The binder covers a largely helical surface of a bacterial universal stress protein, along with a short stretch of strand and nearby loops.

Target sequence: MKILFCTGGSEKSENAIRAGTSLATKLGAEATVLSVGPPHDMINKLLGAEFRMSEVTIDTDRAVIKNTSKYAESGAKILKKAGINVIAKTARGEIADEILREAESGNYDFIVVSAKGKPGDRRLLGSNTRKVLAKAKIPVYVV

Starting nanobody sequence: EVQLVESGGGLVQAGGSLRLSCVASGITLSNNANAWYRQPPGNERDWVATIYKERTKYADSVKGRFTVSRDNAKNTLYLQMNSLEPEDTATYYCWDIHNFIWGQGTLVTVSS

Computed backbone of the complex, before any changes:
């Protein structure tokens, strides 16, 4: 049994991983923790050729890669502490699309997502969670 | 922990002004590129402005009316919004591009 977890590095996303740890333990599951960073074209649009900030764009892109990896490893560490066999993965792009792409390319039984969206979002479900629920082909556990 | 906290939103009449603040902790803003985004009711987040050092860029819809600035000593990002219009009604978010961490947002309502 294999579970896909997601984290953007926030305490809310790591709390979702903690909540899903009991499920993974009871099922004897393996896990992947995916972190999705902003795509390069978004960084380039905001900072790139129009601002003549190509050096800043390169440095920012490196920081995004580093921080995405850091978030995935931090989430994986939570599961490792509970004795779960876990790997950390990173992707870049639109968050829900990359979650769905990983779910389709891997052999996962469940996706675990947080109910809450970004800070300040008053809706019951965050926009990425709603998109994942609408399009996922495997069960989604919302915590 | 990296945290961004917006404040300064509220209800204002068209033609009015507001100054939004975003206080950062866990990072130093002066080394990063930072942006303001806004999410109108029922819509997706739209980019408003970007600042890196002394360089700024604005969305066409806010040019000449909004000014982004940063106080490095206070580790605070600002958005001065002048000549507000009802279409400026949105929740405003600050965003640190390097860490891709969002603030909680502050609501701006512009009445006609």
């Amino acid at each position: 049994m294999k579970i896909l977890f997601c984290t953007g590095g926030s305490e809310k996303s790591e709390n979702a991983i903690r909540a899903g740890t009991s499920l993974a333990t009871k099922l004897g599951a393996e896990a992947t923790v995916l972190s999705v960073g902003p795509p390069h074209d978004m960084i380039n649009k905001l900072l790139g050729a129009e601002f003549r900030m190509s050096e800043v764009t390169i440095d920012t892109d490196r920081a995004v890669i580093k921080n995405t990896s850091k978030y995935a490893e931090s989430g994986a560490k939570i599961l490792k502490k509970a004795g779960i066999n876990v790997i950390a993965k990173t992707a870049r792009g639109e968050i829900a699309d990359e979650i769905l792409r990983e779910a389709e390319s891997g052999n996962y039984d469940f996706i675990v997502v947080s109910a809450k969206g970004k800070p300040g979002d008053r809706r019951l479900l965050g926009s990425n969670t709603r998109k994942v629920l609408a399009k996922a082909k495997i069960p989604v556990y919302v915590v | 922990e990296v945290q961004l906290v917006e404040s300064g939103g509220g209800l204002v009449q068209a033609g009015g002004s507001l100054r939004l603040s975003c206080v950062a902790s866990g990072i130093t803003l002066s080394n990063n590129a930072n942006a303001w985004y806004r999410q109108p009711p029922g819509n997706e987040r739209d980019w408003v402005a970007t600042i890196y050092k002394e360089r700024t860029k604005y969305a066409d819809s806010v040019k000449g009316r909004f000014t982004v600035s940063r106080d490095n000593a206070k580790n605070t990002l600002y958005l001065q919004m002048n000549s507000l219009e009802p279409e400026d009604t949105a929740t405003y978010y600050c965003w640190d591009i390097h860490n891709f961490i969002w603030g909680q947002g502050t609501l701006v309502t512009v009445s006609s």

Numbering runs sequentially along each chain, without an antibody scheme. All structures and binding effects are computed rather than measured, and may be mistaken. The starting nanobody is the working design until a variant improves on it.

## Design 1: A33D

Binder A33, in CDR1, rests against target L47. Does A33D strengthen the binder's hold?

Result: No, predicted binding gets weaker. No reliable pose emerges; a charge beside leucine may be costly to bury.

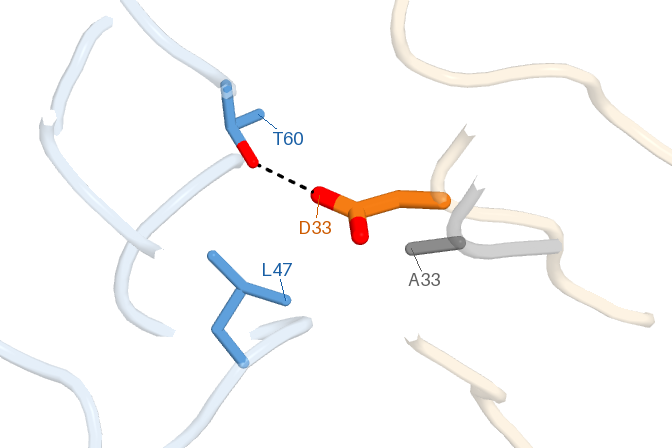
A33D near target L47 and T60, with the old side chain gray, the new one orange and target residues blue. Throughout, dashed lines are the polar contacts of just the one model drawn; the text counts only contacts that most of the models share.

## Design 2: R55L and H98N

In CDR2, R55 touches target M53 and hydrogen-bonds to the F51 backbone. In CDR3, H98 hydrogen-bonds to target T60 and N67 and touches A63. Is the target bound less tightly after R55L and H98N?

Result: No, more tightly in the prediction, and this becomes the working design. L55 keeps target M53, while N98 keeps target A63 and N67. Both positions lose a hydrogen bond, so the contacts do not explain the gain.

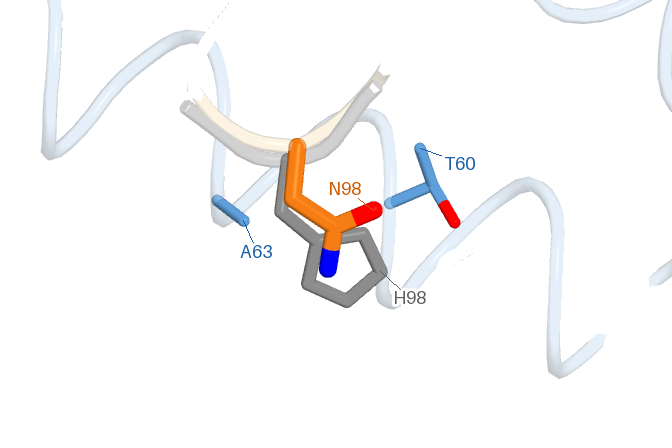
H98N beside target T60 and A63.

## Design 3: K57Y

K57, in CDR2, touches target F51 and hydrogen-bonds to the K45 backbone. Could you say whether K57Y is favourable?

Result: It is predicted to be unfavourable. Y57 lies against target E50 and F51, without the hydrogen bond. A flexible, positive side chain may suit this spot better.

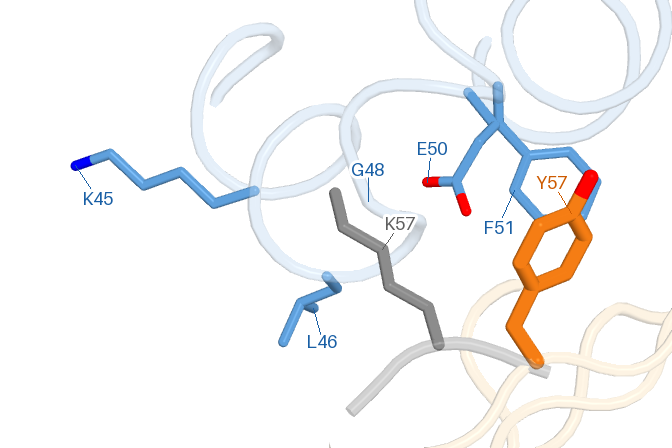
K57Y with target K45, E50 and F51.

## Design 4: Y52E and I97Q

Y52 in CDR2 meets target V56, and I97 in CDR3 meets target T60. Where does the Y52E, I97Q variant stand against the working design?

Result: Far behind in predicted binding, with no dependable pose. Either polar replacement could remove useful nonpolar packing.

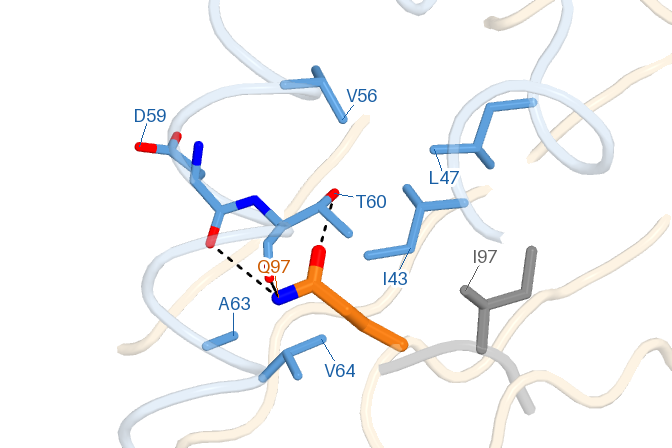
I97Q among target I43, V56, T60 and V64.

## Design 5: Y52N and F100I

Binder Y52 touches target V56, while F100 in CDR3 nestles among target G37, P38, V64, N67, T68 and Y71. Do Y52N and F100I strengthen the hold?

Result: No, computed binding is much weaker, and the pose is uncertain. Two aromatic rings go at once, so neither can be singled out.

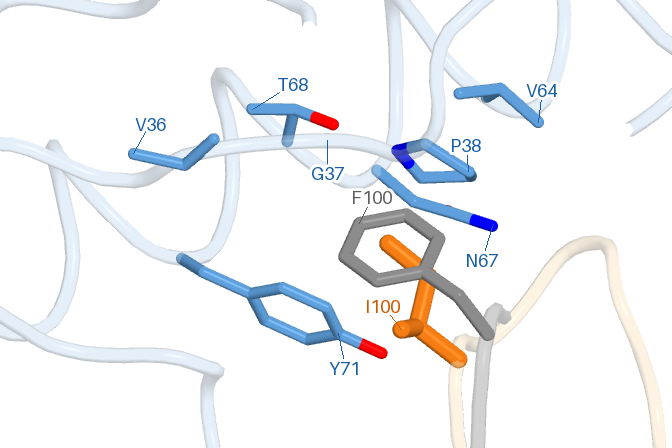
F100I with target P38, V64 and Y71.

## Design 6: F100Y and I101V

Binder F100 occupies that pocket, and its neighbour I101 grazes target Y71. Is the target held less tightly after F100Y and I101V?

Result: Yes, far less tightly, as modelled. The pose shifts: Y100 meets target V36, G37, P38 and I95 and hydrogen-bonds to the G93 backbone. V101 makes no lasting contact, and binder N99 loses its backbone hydrogen bond to target Y71. The hydroxyl may draw the ring away from the helix.

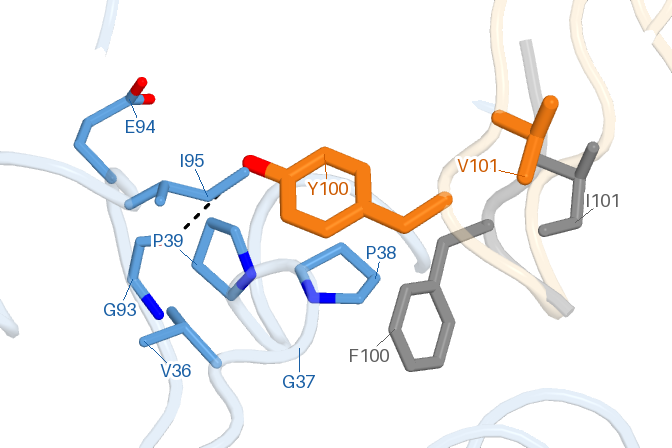
F100Y and I101V near target V36, P38, G93 and I95.

## Design 7: N31S and K57V

N31, in CDR1, has no stable target contact; K57 reaches target K45 and F51. Is N31S with K57V a favourable change?

Result: No, the prediction is unfavourable. S31 stays unengaged, and V57 touches target E50 and F51. Valine's side chain cannot hydrogen-bond, which may contribute.

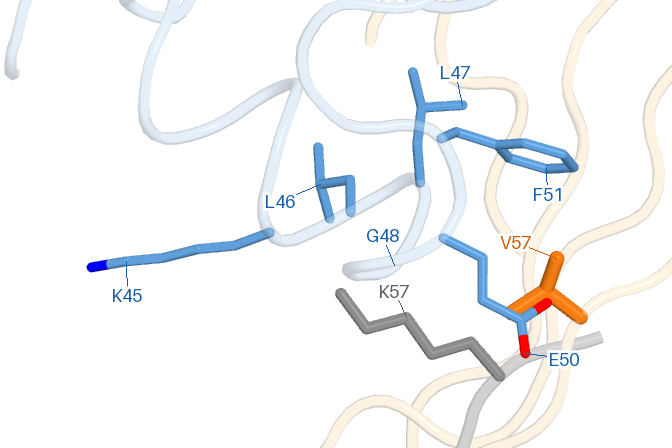
K57V beside target K45, L47, E50 and F51.

## Design 8: K57V

Here only the lysine contacting target K45 and F51 changes. Where does K57V alone stand?

Result: Far behind the working design in predicted binding. V57 again meets target E50 and F51, while binder F100 loses target G37 and V64. N31S therefore seems to soften the loss in design 7, though no contact of its own explains how.

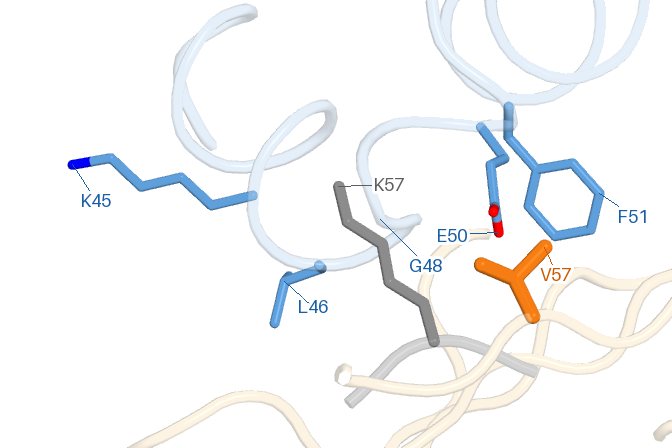
K57V with target K45, G48, E50 and F51.

## Design 9: T50A and F100W

T50, in CDR2, brushes target L46 and L47; F100 sits between target P38 and the helix bearing Y71. Do T50A and F100W strengthen binding?

Result: No, it is predicted to weaken. The binder repositions, with W100 against target P38, M42, T60 and V64, and A50 skimming target L47 and F51. Tryptophan may be too large for the original pocket, although T50A could contribute.

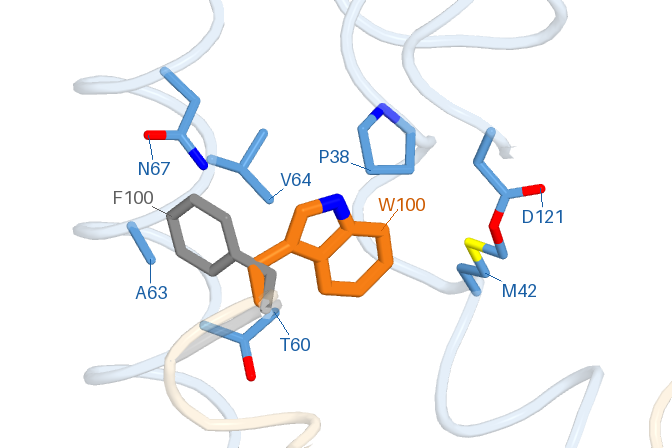
F100W near target P38, M42, T60 and V64, with the old binder laid onto the new pose.

## Design 10: Y52M and F100E

Binder Y52 leans on target V56, and F100 fills its pocket. Is the target bound less tightly after Y52M and F100E?

Result: Yes, less tightly in the model. M52 touches target L47 and V56. E100 keeps target P38 and Y71 and hydrogen-bonds to T68, but perhaps this cannot replace the ring's broader packing.

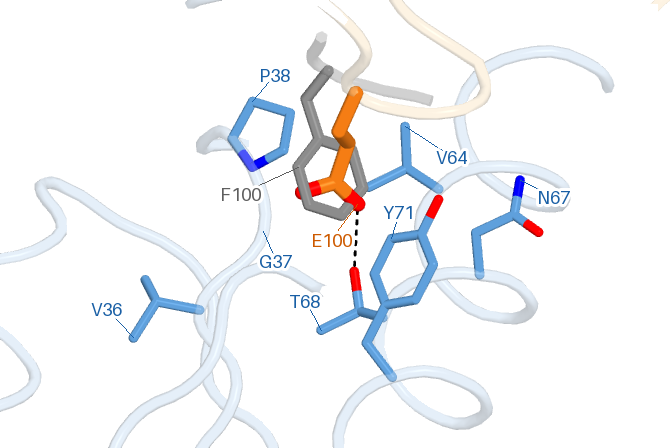
F100E among target P38, T68 and Y71.

## Design 11: W95M and I97N

In CDR3, W95 covers target M42 and L46, and I97 touches target T60. Would you call W95M with I97N favourable?

Result: No, it is computed to be unfavourable. M95 retains only target L46, and N97 turns to target L47. Reduced hydrophobic bulk is a plausible cause.

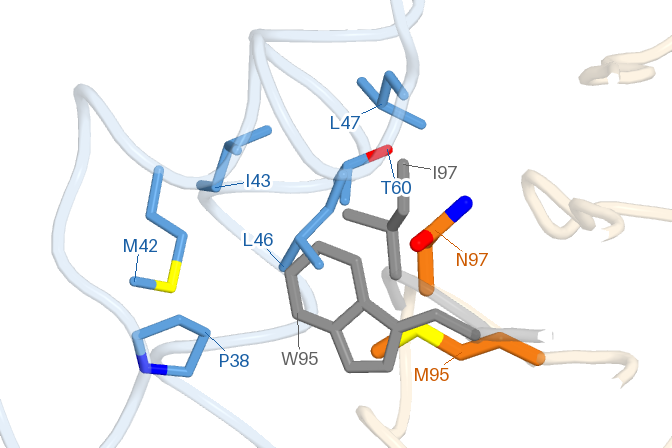
W95M and I97N with target M42, L46, L47 and T60.

## Design 12: F100Y

Binder F100 spans the pocket from target G37 to Y71. Where does F100Y stand by itself?

Result: Far behind the working design, by prediction. Y100 again leaves the helix and bonds to the target G93 backbone. The added hydroxyl is enough to cause the loss without I101V.

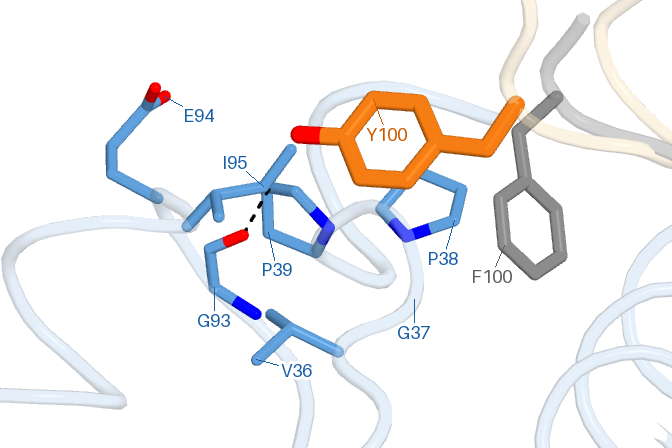
F100Y near target V36, P38, G93 and I95.

## Design 13: N31T and A33T

Binder N31 has no regular partner, and A33 only lightly touches target L47 and T60. Do N31T and A33T strengthen the hold?

Result: Yes, predicted binding strengthens, and both substitutions join the working design. T33 packs against target T60 and hydrogen-bonds to it, while T31 stays free. That bond may help, though neither substitution is tested alone. Binder K57 trades its target K45 bond for contact with L47.

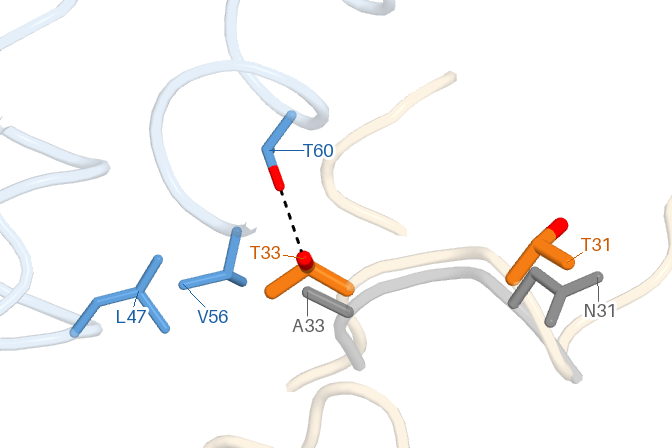
A33T and N31T with target L47, V56 and T60.

## Design 14: K57Y

Binder K57 now rests on target L47. Is the target held less tightly after K57Y in this setting?

Result: Yes, modelled binding is looser. Y57 only grazes target L47 and V56. Since the target K45 bond is already absent, lysine's advantage probably goes beyond that bond.

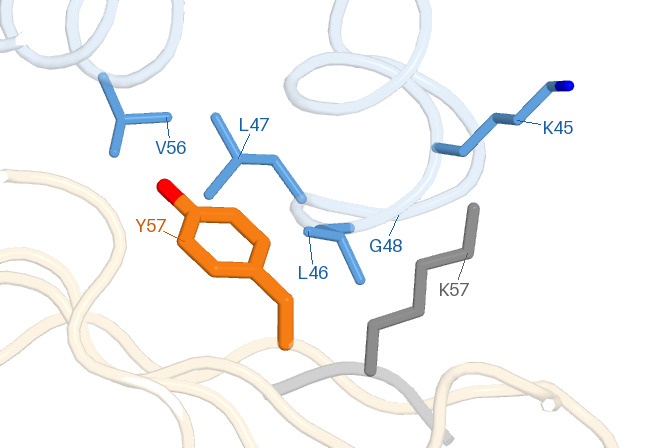
K57Y beside target L47 and V56.

## Design 15: I97M and F100I

Binder I97 contacts target T60, and F100 sits in its pocket. Is I97M with F100I favourable?

Result: It is predicted to be about neutral, so the working design stays. I100 keeps only target P38, while M97 spreads across target P38, M42, I43 and T60. Methionine's reach may compensate for the missing ring.

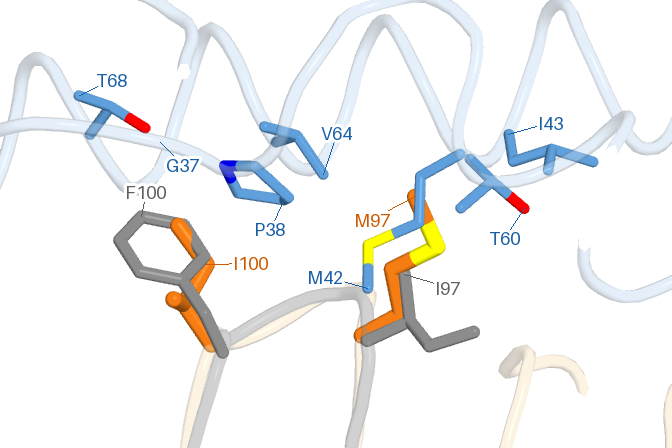
F100I and I97M among target P38, M42, I43 and T60.

## Design 16: T50F

Binder T50 now lies against target L47. Where does T50F stand relative to the working design?

Result: Ahead in predicted binding, so it is carried forward. F50 contacts target I43, L47 and V56, and binder Y52 gains target E55. The ring likely fills a hydrophobic patch that threonine cannot span.

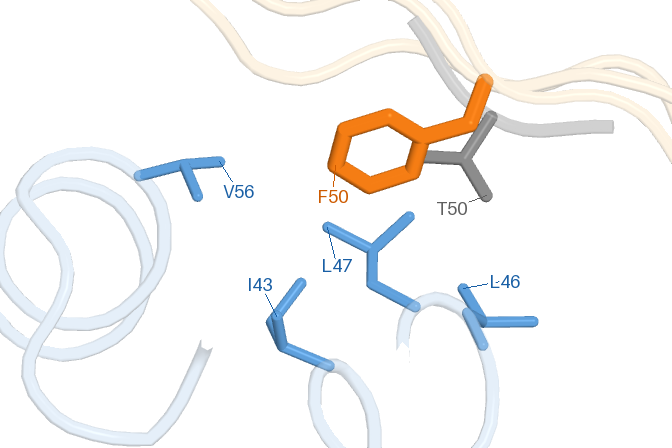
T50F with target I43, L47 and V56.

## Design 17: I97A and N98D

Binder I97 touches target M42 and T60; N98 touches target A63 and makes a backbone hydrogen bond with N67. Do I97A and N98D strengthen the hold?

Result: No, predicted binding gets much weaker. A97 scarcely reaches target I43, T60 and V64, while D98 keeps asparagine's contacts. Lost packing, the new charge or both could be responsible.

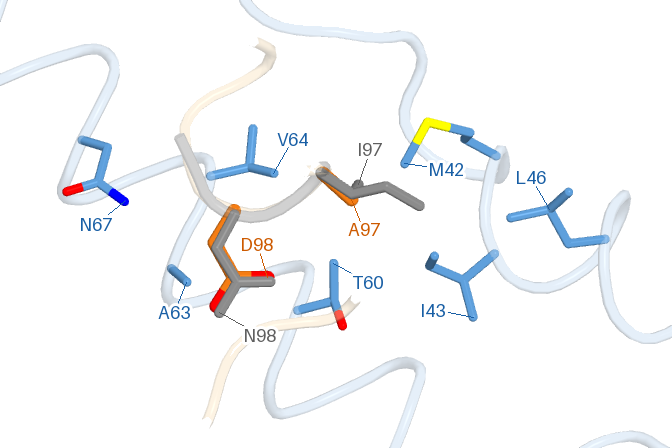
N98D and I97A near target M42, T60, A63 and N67.

## What the predictions favour

The best overall is design 16, which carries N31T, A33T, T50F, R55L and H98N and is predicted to bind far better than the start.

Final sequence: EVQLVESGGGLVQAGGSLRLSCVASGITLSTNTNAWYRQPPGNERDWVAFIYKELTKYADSVKGRFTVSRDNAKNTLYLQMNSLEPEDTATYYCWDINNFIWGQGTLVTVSS

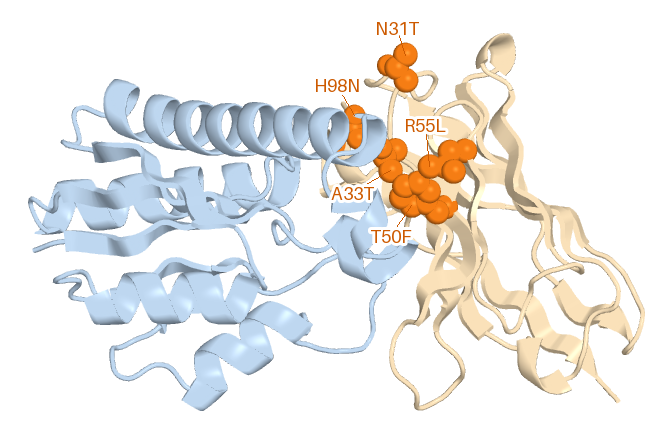
The final complex, with the target pale blue, the binder pale orange and side chains that differ from the start as orange spheres.

The predictions favour a hydrophobic centre on the binder: F100 in the pocket by target P38, V64 and Y71, bulky W95 and I97 over target M42, and F50 across target I43, L47 and V56. Framework W47 covers target L46, and L55 meets target F51 and V56.

Around this centre, they favour small, neutral hydrogen-bonding residues: T33 at target T60, and N98 and N99 at target N67. Binder Y52 bonds to target D59, binder K53 forms a salt bridge with target E55, and lysine is preferred at binder position 57.

They disfavour aspartate at binder position 33, tyrosine or valine at 57, and tyrosine at 100. Paired substitutions also caution, less directly, against replacing Y52 or W95, making 97 small or polar, and putting tryptophan or glutamate at 100.